# Fitting a minibinder to the surface of PtsN

How does a small protein cover a greasy patch surrounded by charges? It must bury hydrocarbon while leaving nearby polar groups with either water or a partner. That is the problem at this site on PtsN, a PTS IIA-like nitrogen-regulatory protein from unclassified Gammaproteobacteria.

Here is the target: MQLEDILSPERCHCQVNWSSKRRILTNISEIVGDQFSSIEPEPIYDSLMAREQLGSTGLGKGIAIPHCRVASCTRIIGSLITLAEPVDYDAIDGRPVDILFVLIVPEQKSDNHIRTLAKLAELFNDNDLCFTLRQTRSNEDLYNIAITY

And here is the starting binder, 93 residues long: HKLSKEEIEELEKRFRKKLREAKQEMVDAPAKNPDGGEFSDKDIMEFLKKLFRIFDEAKKEIKNMSPEDREEFLRRFRRFFREFMDDDDDDDD

Predicted complex (target, then binder):
């Protein structure tokens, strides 16, 4: 799986002012729902929030990988977000989150999401990548940096 | 104190073993729900958090290498990791 297979420039948003976990997940759900007419925002939000309540998807070092399965989803959909101000996300190291990669997965493709999540965790452990993403002020550049790294 | 070629190779073997052990722990975790959701999701996150820690530990162990040697070590380790994760693509048979 290549990152450009699941990500698009329209789902990359840098330096946004989303100030809580709820606001973040709501806005991502609306962005995805606006891009895919077969997918409604409300089920996305409900599934993302339900997954977070089982245990935070914050990995540490300011990184979170929110993810969920959605019945109306037919392919893996990724979104990359950087926040202008870090937000408390209940991450295991207590550090607030400012980089999120959100993964929305079909209910019947469970094997792909584990491999994808593991590759994202490896990718976002790279301090140089994260430093560059945090400096980026253009959504298109955010996308291009992520897919070429 | 630069690491010798043999010490670098032993470090690579050690961290590759840590990756295999982390994955085996996730695979060996008992399924407690036929739906698999809650415990499977919890075990997945524990695996991801352990991966994150393993990569951080590797970076600490190689901090005394030259910048070029550190980059090469990490490049080899990431290549191994990606191939290691991709080898599971054929488990559906």
């Amino acid at each position: 799986m290549q990152l450009e297979d699941i990500l698009s420039p329209e789902r990359c948003h840098c330096q946004v002012n989303w100030s809580s976990k709820r606001r973040i997940l709501t806005n991502i759900s609306e962005i995805v729902g606006d891009q895919f007419s077969s997918i409604e925002p409300e089920p996305i939000y409900d599934s993302l929030m339900a997954r977070e309540q089982l245990g935070s998807t914050g990995l540490g070092k300011g990184i979170a990988i929110p993810h969920c399965r959605v019945a109306s989803c037919t392919r893996i959909i990724g979104s990359l977000i950087t926040l202008a101000e870090p937000v408390d996300y209940d991450a295991i190291d207590g550090r607030p989150v400012d980089i999120l990669f959100v993964l929305i997965v079909p209910e019947q493709k469970s094997d792909n999401h584990i491999r994808t999540l593991a590759k994202l965790a490896e990718l976002f452990n790279d301090n140089d990548l994260c430093f560059t993403l945090r400096q980026t002020r253009s959504n298109e550049d955010l996308y291009n940096i992520a897919i070429t790294y | 104190h630069k690491l010798s070629k043999e010490e670098i190779e032993e470090l690579e073997k050690r961290f590759r073993k840590k990756l295999r052990e982390a994955k085996q722990e996730m695979v060996d975790a008992p399924a407690k729900n036929p739906d698999g959701g809650e415990f499977s999701d919890k075990d997945i996150m524990e695996f991801l958090k352990k991966l994150f820690r393993i990569f951080d530990e590797a970076k600490k162990e190689i901090k005394n290498m030259s910048p070029e040697d550190r980059e090469e070590f990490l490049r080899r380790f990431r290549r191994f990791f990606r191939e290691f994760m991709d080898d599971d693509d054929d488990d559906d048979d």

Every structure and every change in binding here is computed, and none is confirmed by measurement. Each candidate carries several edits to the best design so far, which we call the parent. Residues belong to the binder unless I call them the target's.

## The polar rim and the target's loops

We begin with D56S/K59M/D89E, and binding drops, per the model. S56 hydrogen-bonds to target K61 and N125 but gives up the aspartate's salt bridge to that lysine. M59 loses the hydrogen bonds to target N125, and E89 loses a salt bridge to target R115. The polar losses may add up, and we keep the starting design.

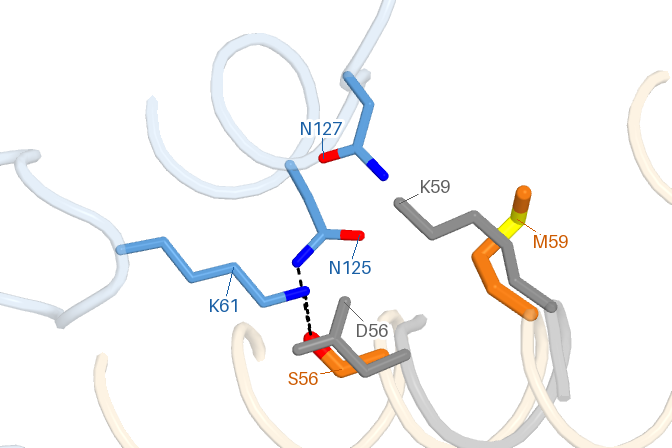
D56S/K59M beside target K61 and N125, with old side chains gray, new ones orange and target residues blue. In every panel, a dashed line is a polar contact in that particular model; a bond that most other predictions lack is treated as absent in the text.

Incorporating F39P/M45Q/R78K is predicted to boost affinity. In a binder loop, P39 rests against target I114, where phenylalanine has no lasting contact. Q45 stays against target T57, and its amide adds a hydrogen bond to the backbone of target S56. K78 keeps the salt bridge to target D126 but loses the one to target E122. The added contacts plausibly help, and all three edits carry forward.

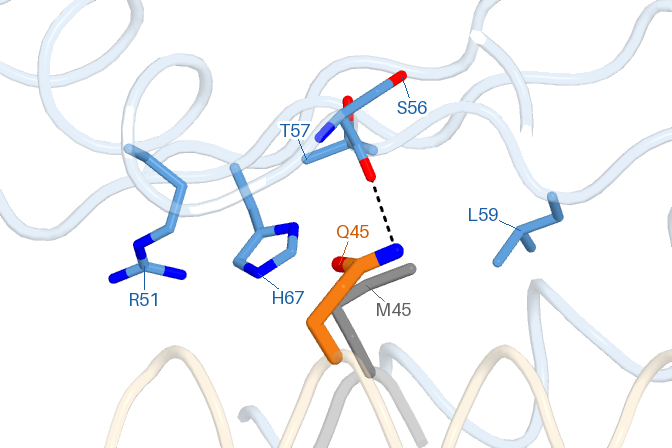
M45Q near target R51, S56 and T57.

## The face of helix 2

For I44V/F52L/F81L, the computed call on binding is strongly unfavorable. In the parent, I44 meets target I114, F81 meets target A118 and E122, and F52 fills a pocket that includes target L59, I63, A121 and F124. Shrinking all three may leave gaps, but this candidate cannot be placed reliably on the target.

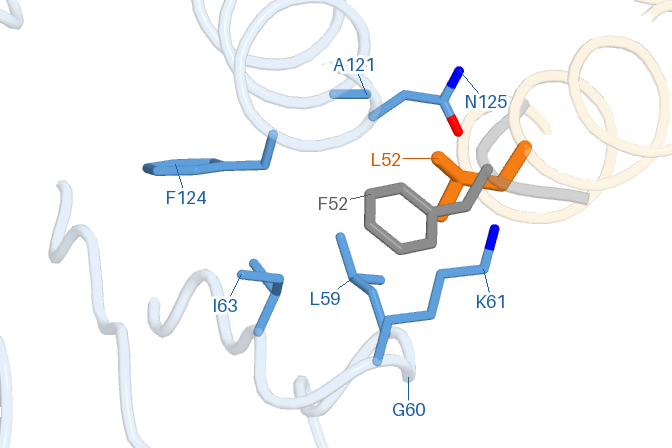
F52L among target L59, I63, A121 and F124.

All told, the D41P/Q45F/F55P variant is predicted to bind far more weakly. It replaces residues that meet target R51, T57 and E122, respectively, and removes the Q45 amide. No dependable complex emerges. Proline cannot donate a backbone hydrogen bond, so two of them may distort helix 2.

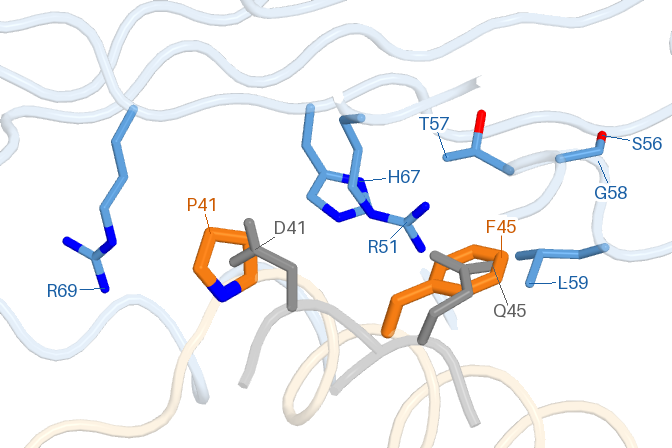
Q45F/D41P near target R51, S56 and T57.

The expected effect of D56S/K59R/D88W is that binding gets neither stronger nor weaker. S56 loses the salt bridge to target K61, but both S56 and R59 hydrogen-bond to target N125. R59 also reaches target D126, and D89 pairs with target R115, perhaps compensating. W88 only grazes target I114. The parent stays.

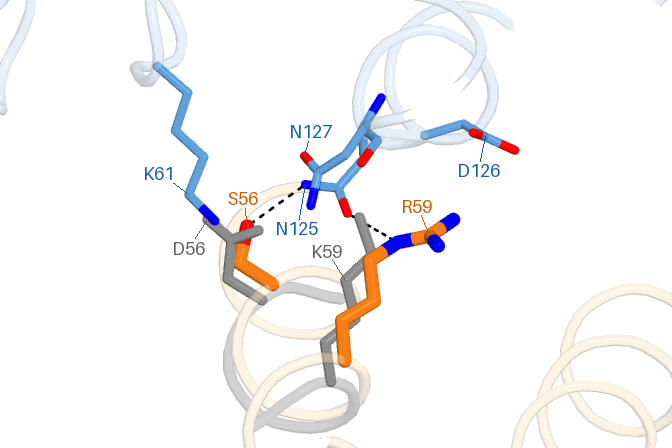
K59R/D56S beside target K61, N125 and D126.

We try L48R/D56K/M85Y, and binding falls sharply, per the model. With no trustworthy new structure, we reason from the parent. R48 would put a charge against target L117 and A118, K56 would face the like charge of target K61, and Y85 could crowd target R115 and A118, where flexible methionine fits.

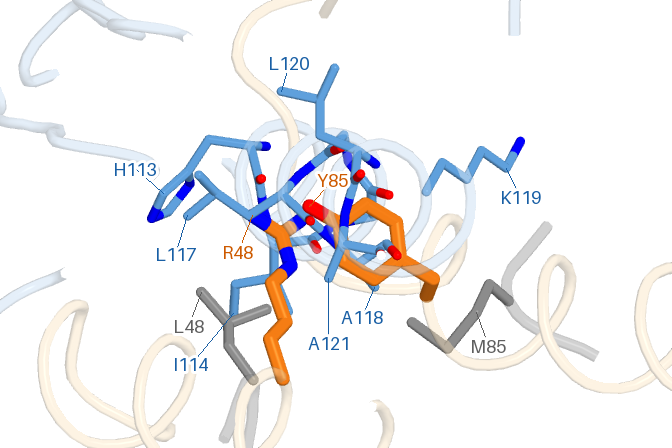
L48R/M85Y laid onto the parent's pose, near target R115, L117 and A118.

## Helices 2 and 3 against the target

Incorporating L48Y/R82K/D86Y is predicted to reduce affinity greatly. Y48 trades target A118 for target L59, I65 and A121. On helix 3, K82 loses the salt bridge to target E122, while Y86 lies against target K119 without aspartate's charge. The wider reach apparently cannot make up for lost ion pairs or an awkwardly buried tyrosine.

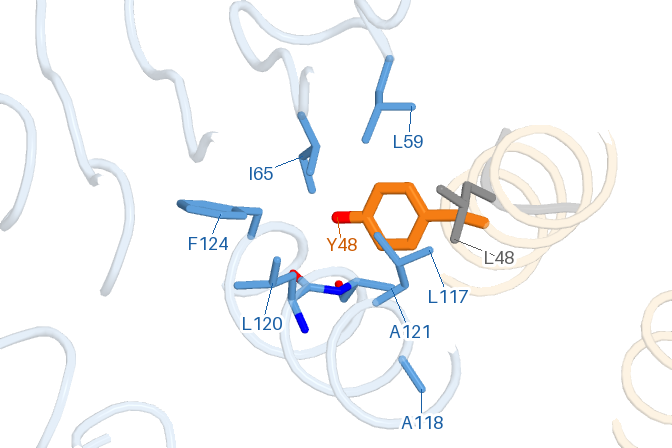
L48Y among target L59, I65, L117 and A121.

E38W/F52H/K78N is evaluated next, and the predicted call is very unfavorable. E38 hardly meets the target in the parent, but H52 would bring a polar ring into a largely hydrophobic pocket, and N78 cannot form a salt bridge with target D126. Both are only suspects, since the new binding geometry is uncertain.

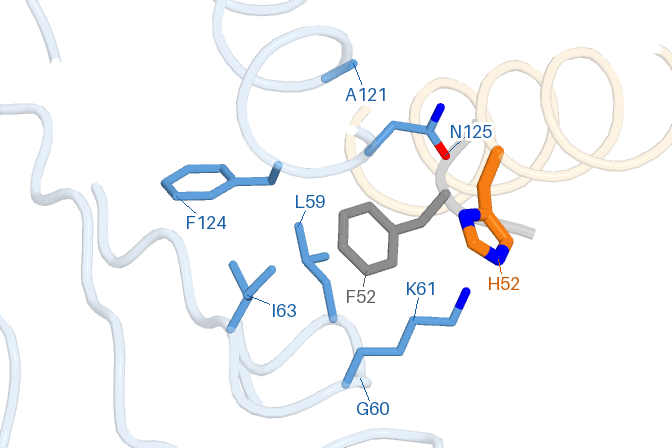
F52H among target L59, I63, F124 and N125.

Overall, the D41P/L51F/D56A variant binds much more weakly in the prediction. The parent's D41 meets target R51, L51 sits on target A118, and D56 bonds to target K61 and N125. Crowding at 51, lost bonds at 56 or the proline could be responsible; no reliable structure distinguishes them.

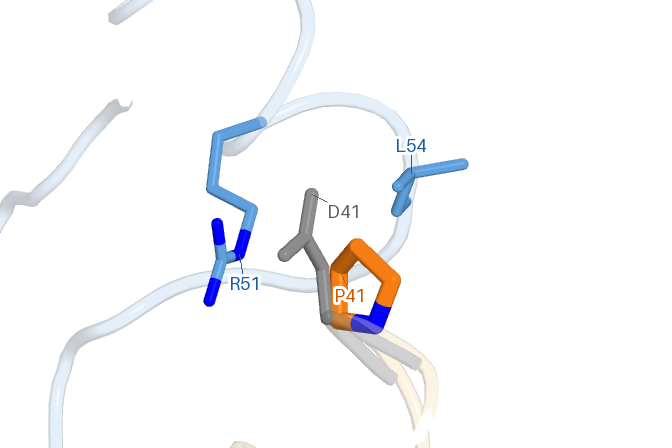
D41P near target R51 and L54.

The predicted effect of F81L/F84L/D89E is that binding gets stronger. L81 keeps target E122 but leaves target A118, as does L48, while L51 gains target A121 and E122. Position 84 has no steady contact either way, and E89 merely brushes target D111. Smaller residues may let the helices settle differently. This becomes the parent, so F81L, part of an earlier large loss, is acceptable in this company.

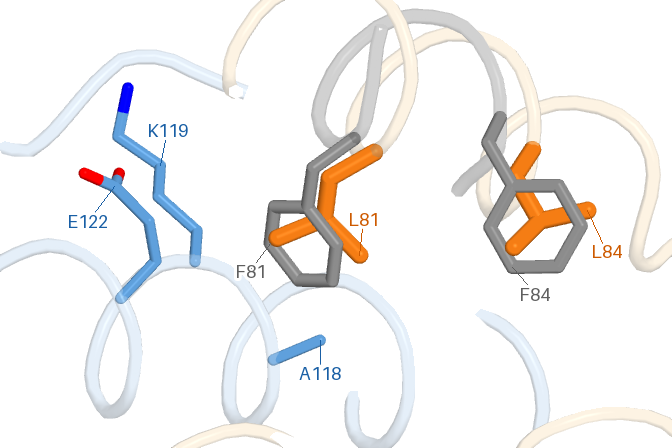
F81L/F84L near target A118, K119 and E122.

Now we try E38L/F47W/D92H; modelled binding drops. W47 lies on target I114 and A118, where phenylalanine only skims the alanine, while L38 and H92 add little contact. However, L51 loses target A121 and E122, and L81 also leaves that glutamate. The bulky indole may gain its contacts at its neighbours' expense.

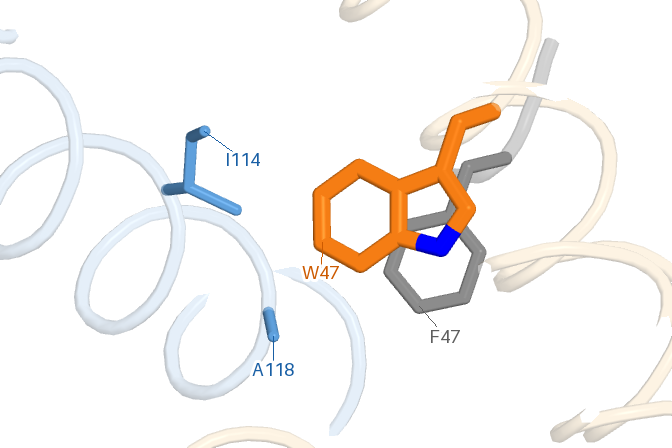
F47W beside target I114 and A118.

Incorporating Q45H/L48V/D92N is expected to reduce affinity. H45 keeps the parent's hydrogen bond to target R51 and adds one to target S56, V48 adds target L59, and position 92 stays clear. The cost may lie elsewhere: D41 leaves target R51, and L51 leaves target A121 and E122.

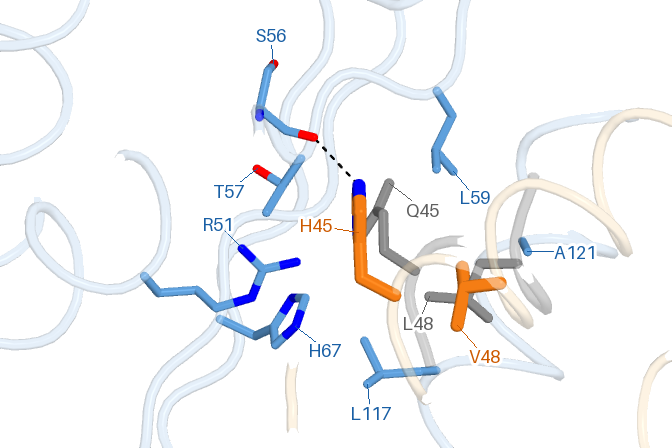
Q45H/L48V near target R51, T57, L59 and L117.

## Around target E122 and N125

For D56S/K59Q/D88L, the computed call is neutral. S56 replaces the salt bridge to target K61 with a hydrogen bond, and Q59 loses lysine's bonds to target N125. Perhaps in compensation, L88 settles against target D111 and I114, where aspartate makes only slight contact. We keep the parent.

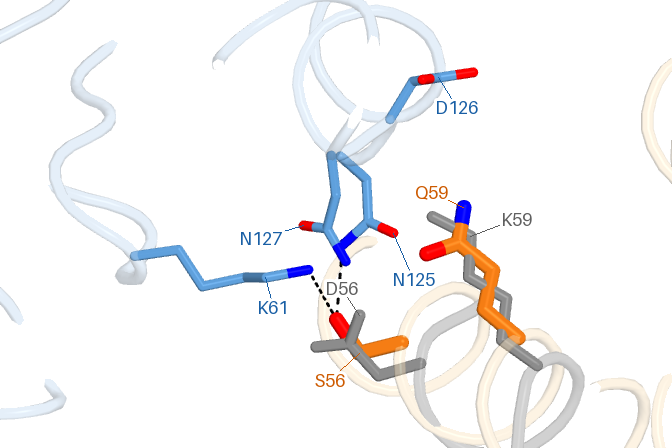
K59Q/D56S beside target K61, N125, D126 and N127.

All told, the I44F/L51E/K78E variant is predicted to bind far more weakly. F44 adds target L117, but E51 puts a carboxylate where leucine covers target A118 and A121. E78 replaces salt bridges to target E122 and D126 with a close approach of like charges. Repulsion at this acidic patch is a reasonable inference.

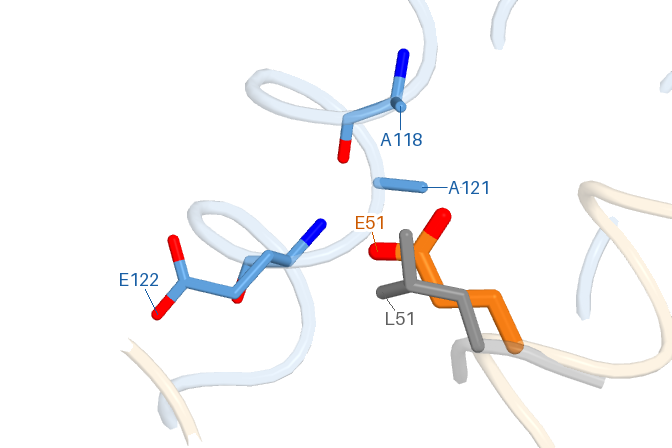
L51E beside target A118, A121 and E122.

The expected effect of D56L/K59G/D88S is much weaker binding. L56 touches target K61 without pairing with its charge, and G59 and S88 make no lasting contact. Positions 56 and 59 lose their hydrogen bonds to target N125, as does the F52 backbone. That asparagine may be left unsatisfied, and glycine may also loosen helix 2.

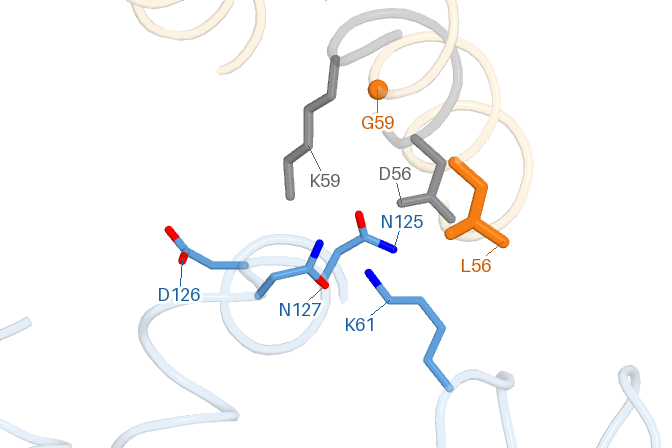
D56L/K59G near target K61 and N125.

We try K49R/F55I/D86L, and binding holds steady, per the model. R49 exchanges contact with target I92 for a hydrogen bond to the backbone of target S56. I55 still meets target E122, and L86 swaps a salt bridge to target R115 for simple packing. The trades seem to cancel, and the parent stays.

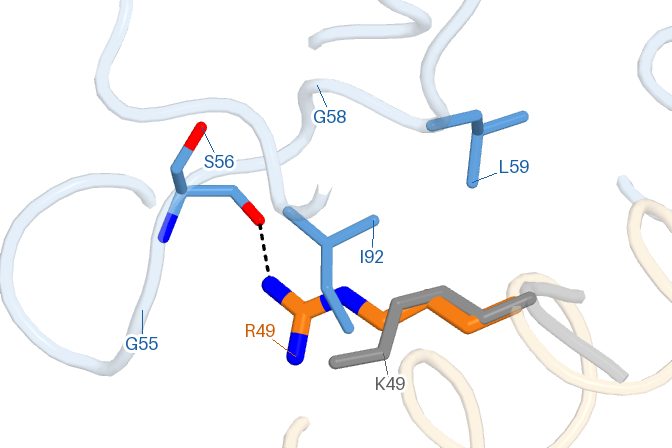
K49R near target S56 and I92.

## The pocket beside target F124

Incorporating F52M/D56T/D88V is predicted to lower affinity. M52 retains target L59, A121 and N125 but loses target G60, K61, I63 and F124. T56 makes only a hydrogen bond to target K61, and V88 finds no steady partner. A slender methionine probably fills this pocket less well than a flat ring.

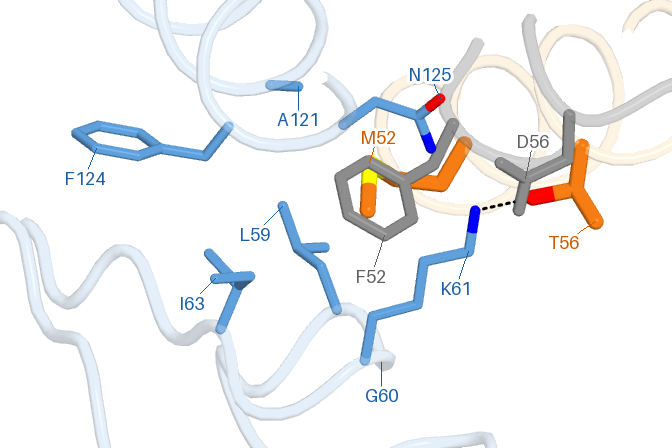
F52M/D56T among target L59, K61, F124 and N125.

L51F/F52W/K59E is evaluated, and the computed call is strongly unfavorable. The edits enlarge neighbouring residues that both touch target A121, and they put an acid near target D126. Crowding could outweigh any relief of the repulsion between K59 and target K61, but the complex is too uncertain to tell.

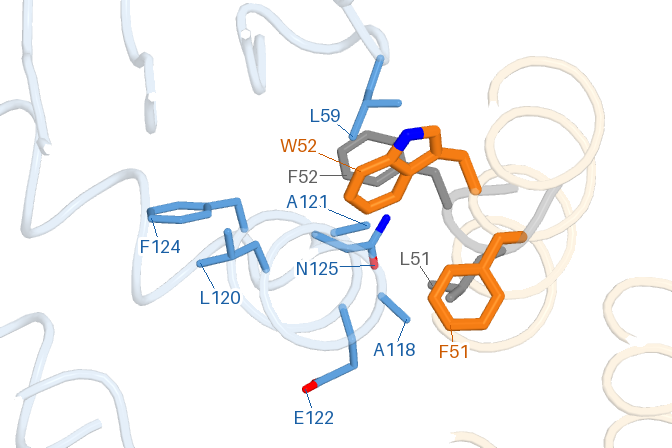
F52W/L51F laid onto the parent's pose, near target L59, A121 and F124.

## The whole interface

The best design by prediction combines F39P/M45Q/R78K with F81L/F84L/D89E, and its interface is modelled with confidence.

Here is its sequence: HKLSKEEIEELEKRFRKKLREAKQEMVDAPAKNPDGGEPSDKDIQEFLKKLFRIFDEAKKEIKNMSPEDREEFLRRFKRFLRELMDDDEDDDD

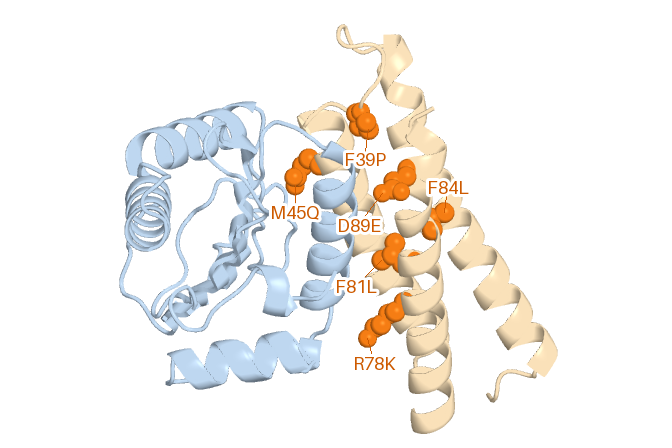
The final complex, with the target pale blue, the binder pale orange and side chains that differ from the start as orange spheres.

So what does PtsN want? Since edits always come in groups, each assignment is an inference. The predictions favor phenylalanine at binder position 52, flanked by leucines at 48 and 51, with M26, P39, I44 and M85 covering target I114. They also favor the set that brings leucines to 81 and 84.

Around that hydrophobic centre, they favor glutamine at 45 near target R51, a positive charge at 78 facing target E122 and D126, and hydrogen bonding to target N125 from 56 and 59. Aspartate suits 56, and serine is tolerated in some combinations. The things to avoid, by these predictions, are replacing F52, putting charge or extra bulk at 48 or 51, adding prolines to helix 2, making 78 acidic, and stripping the polar groups from both 56 and 59.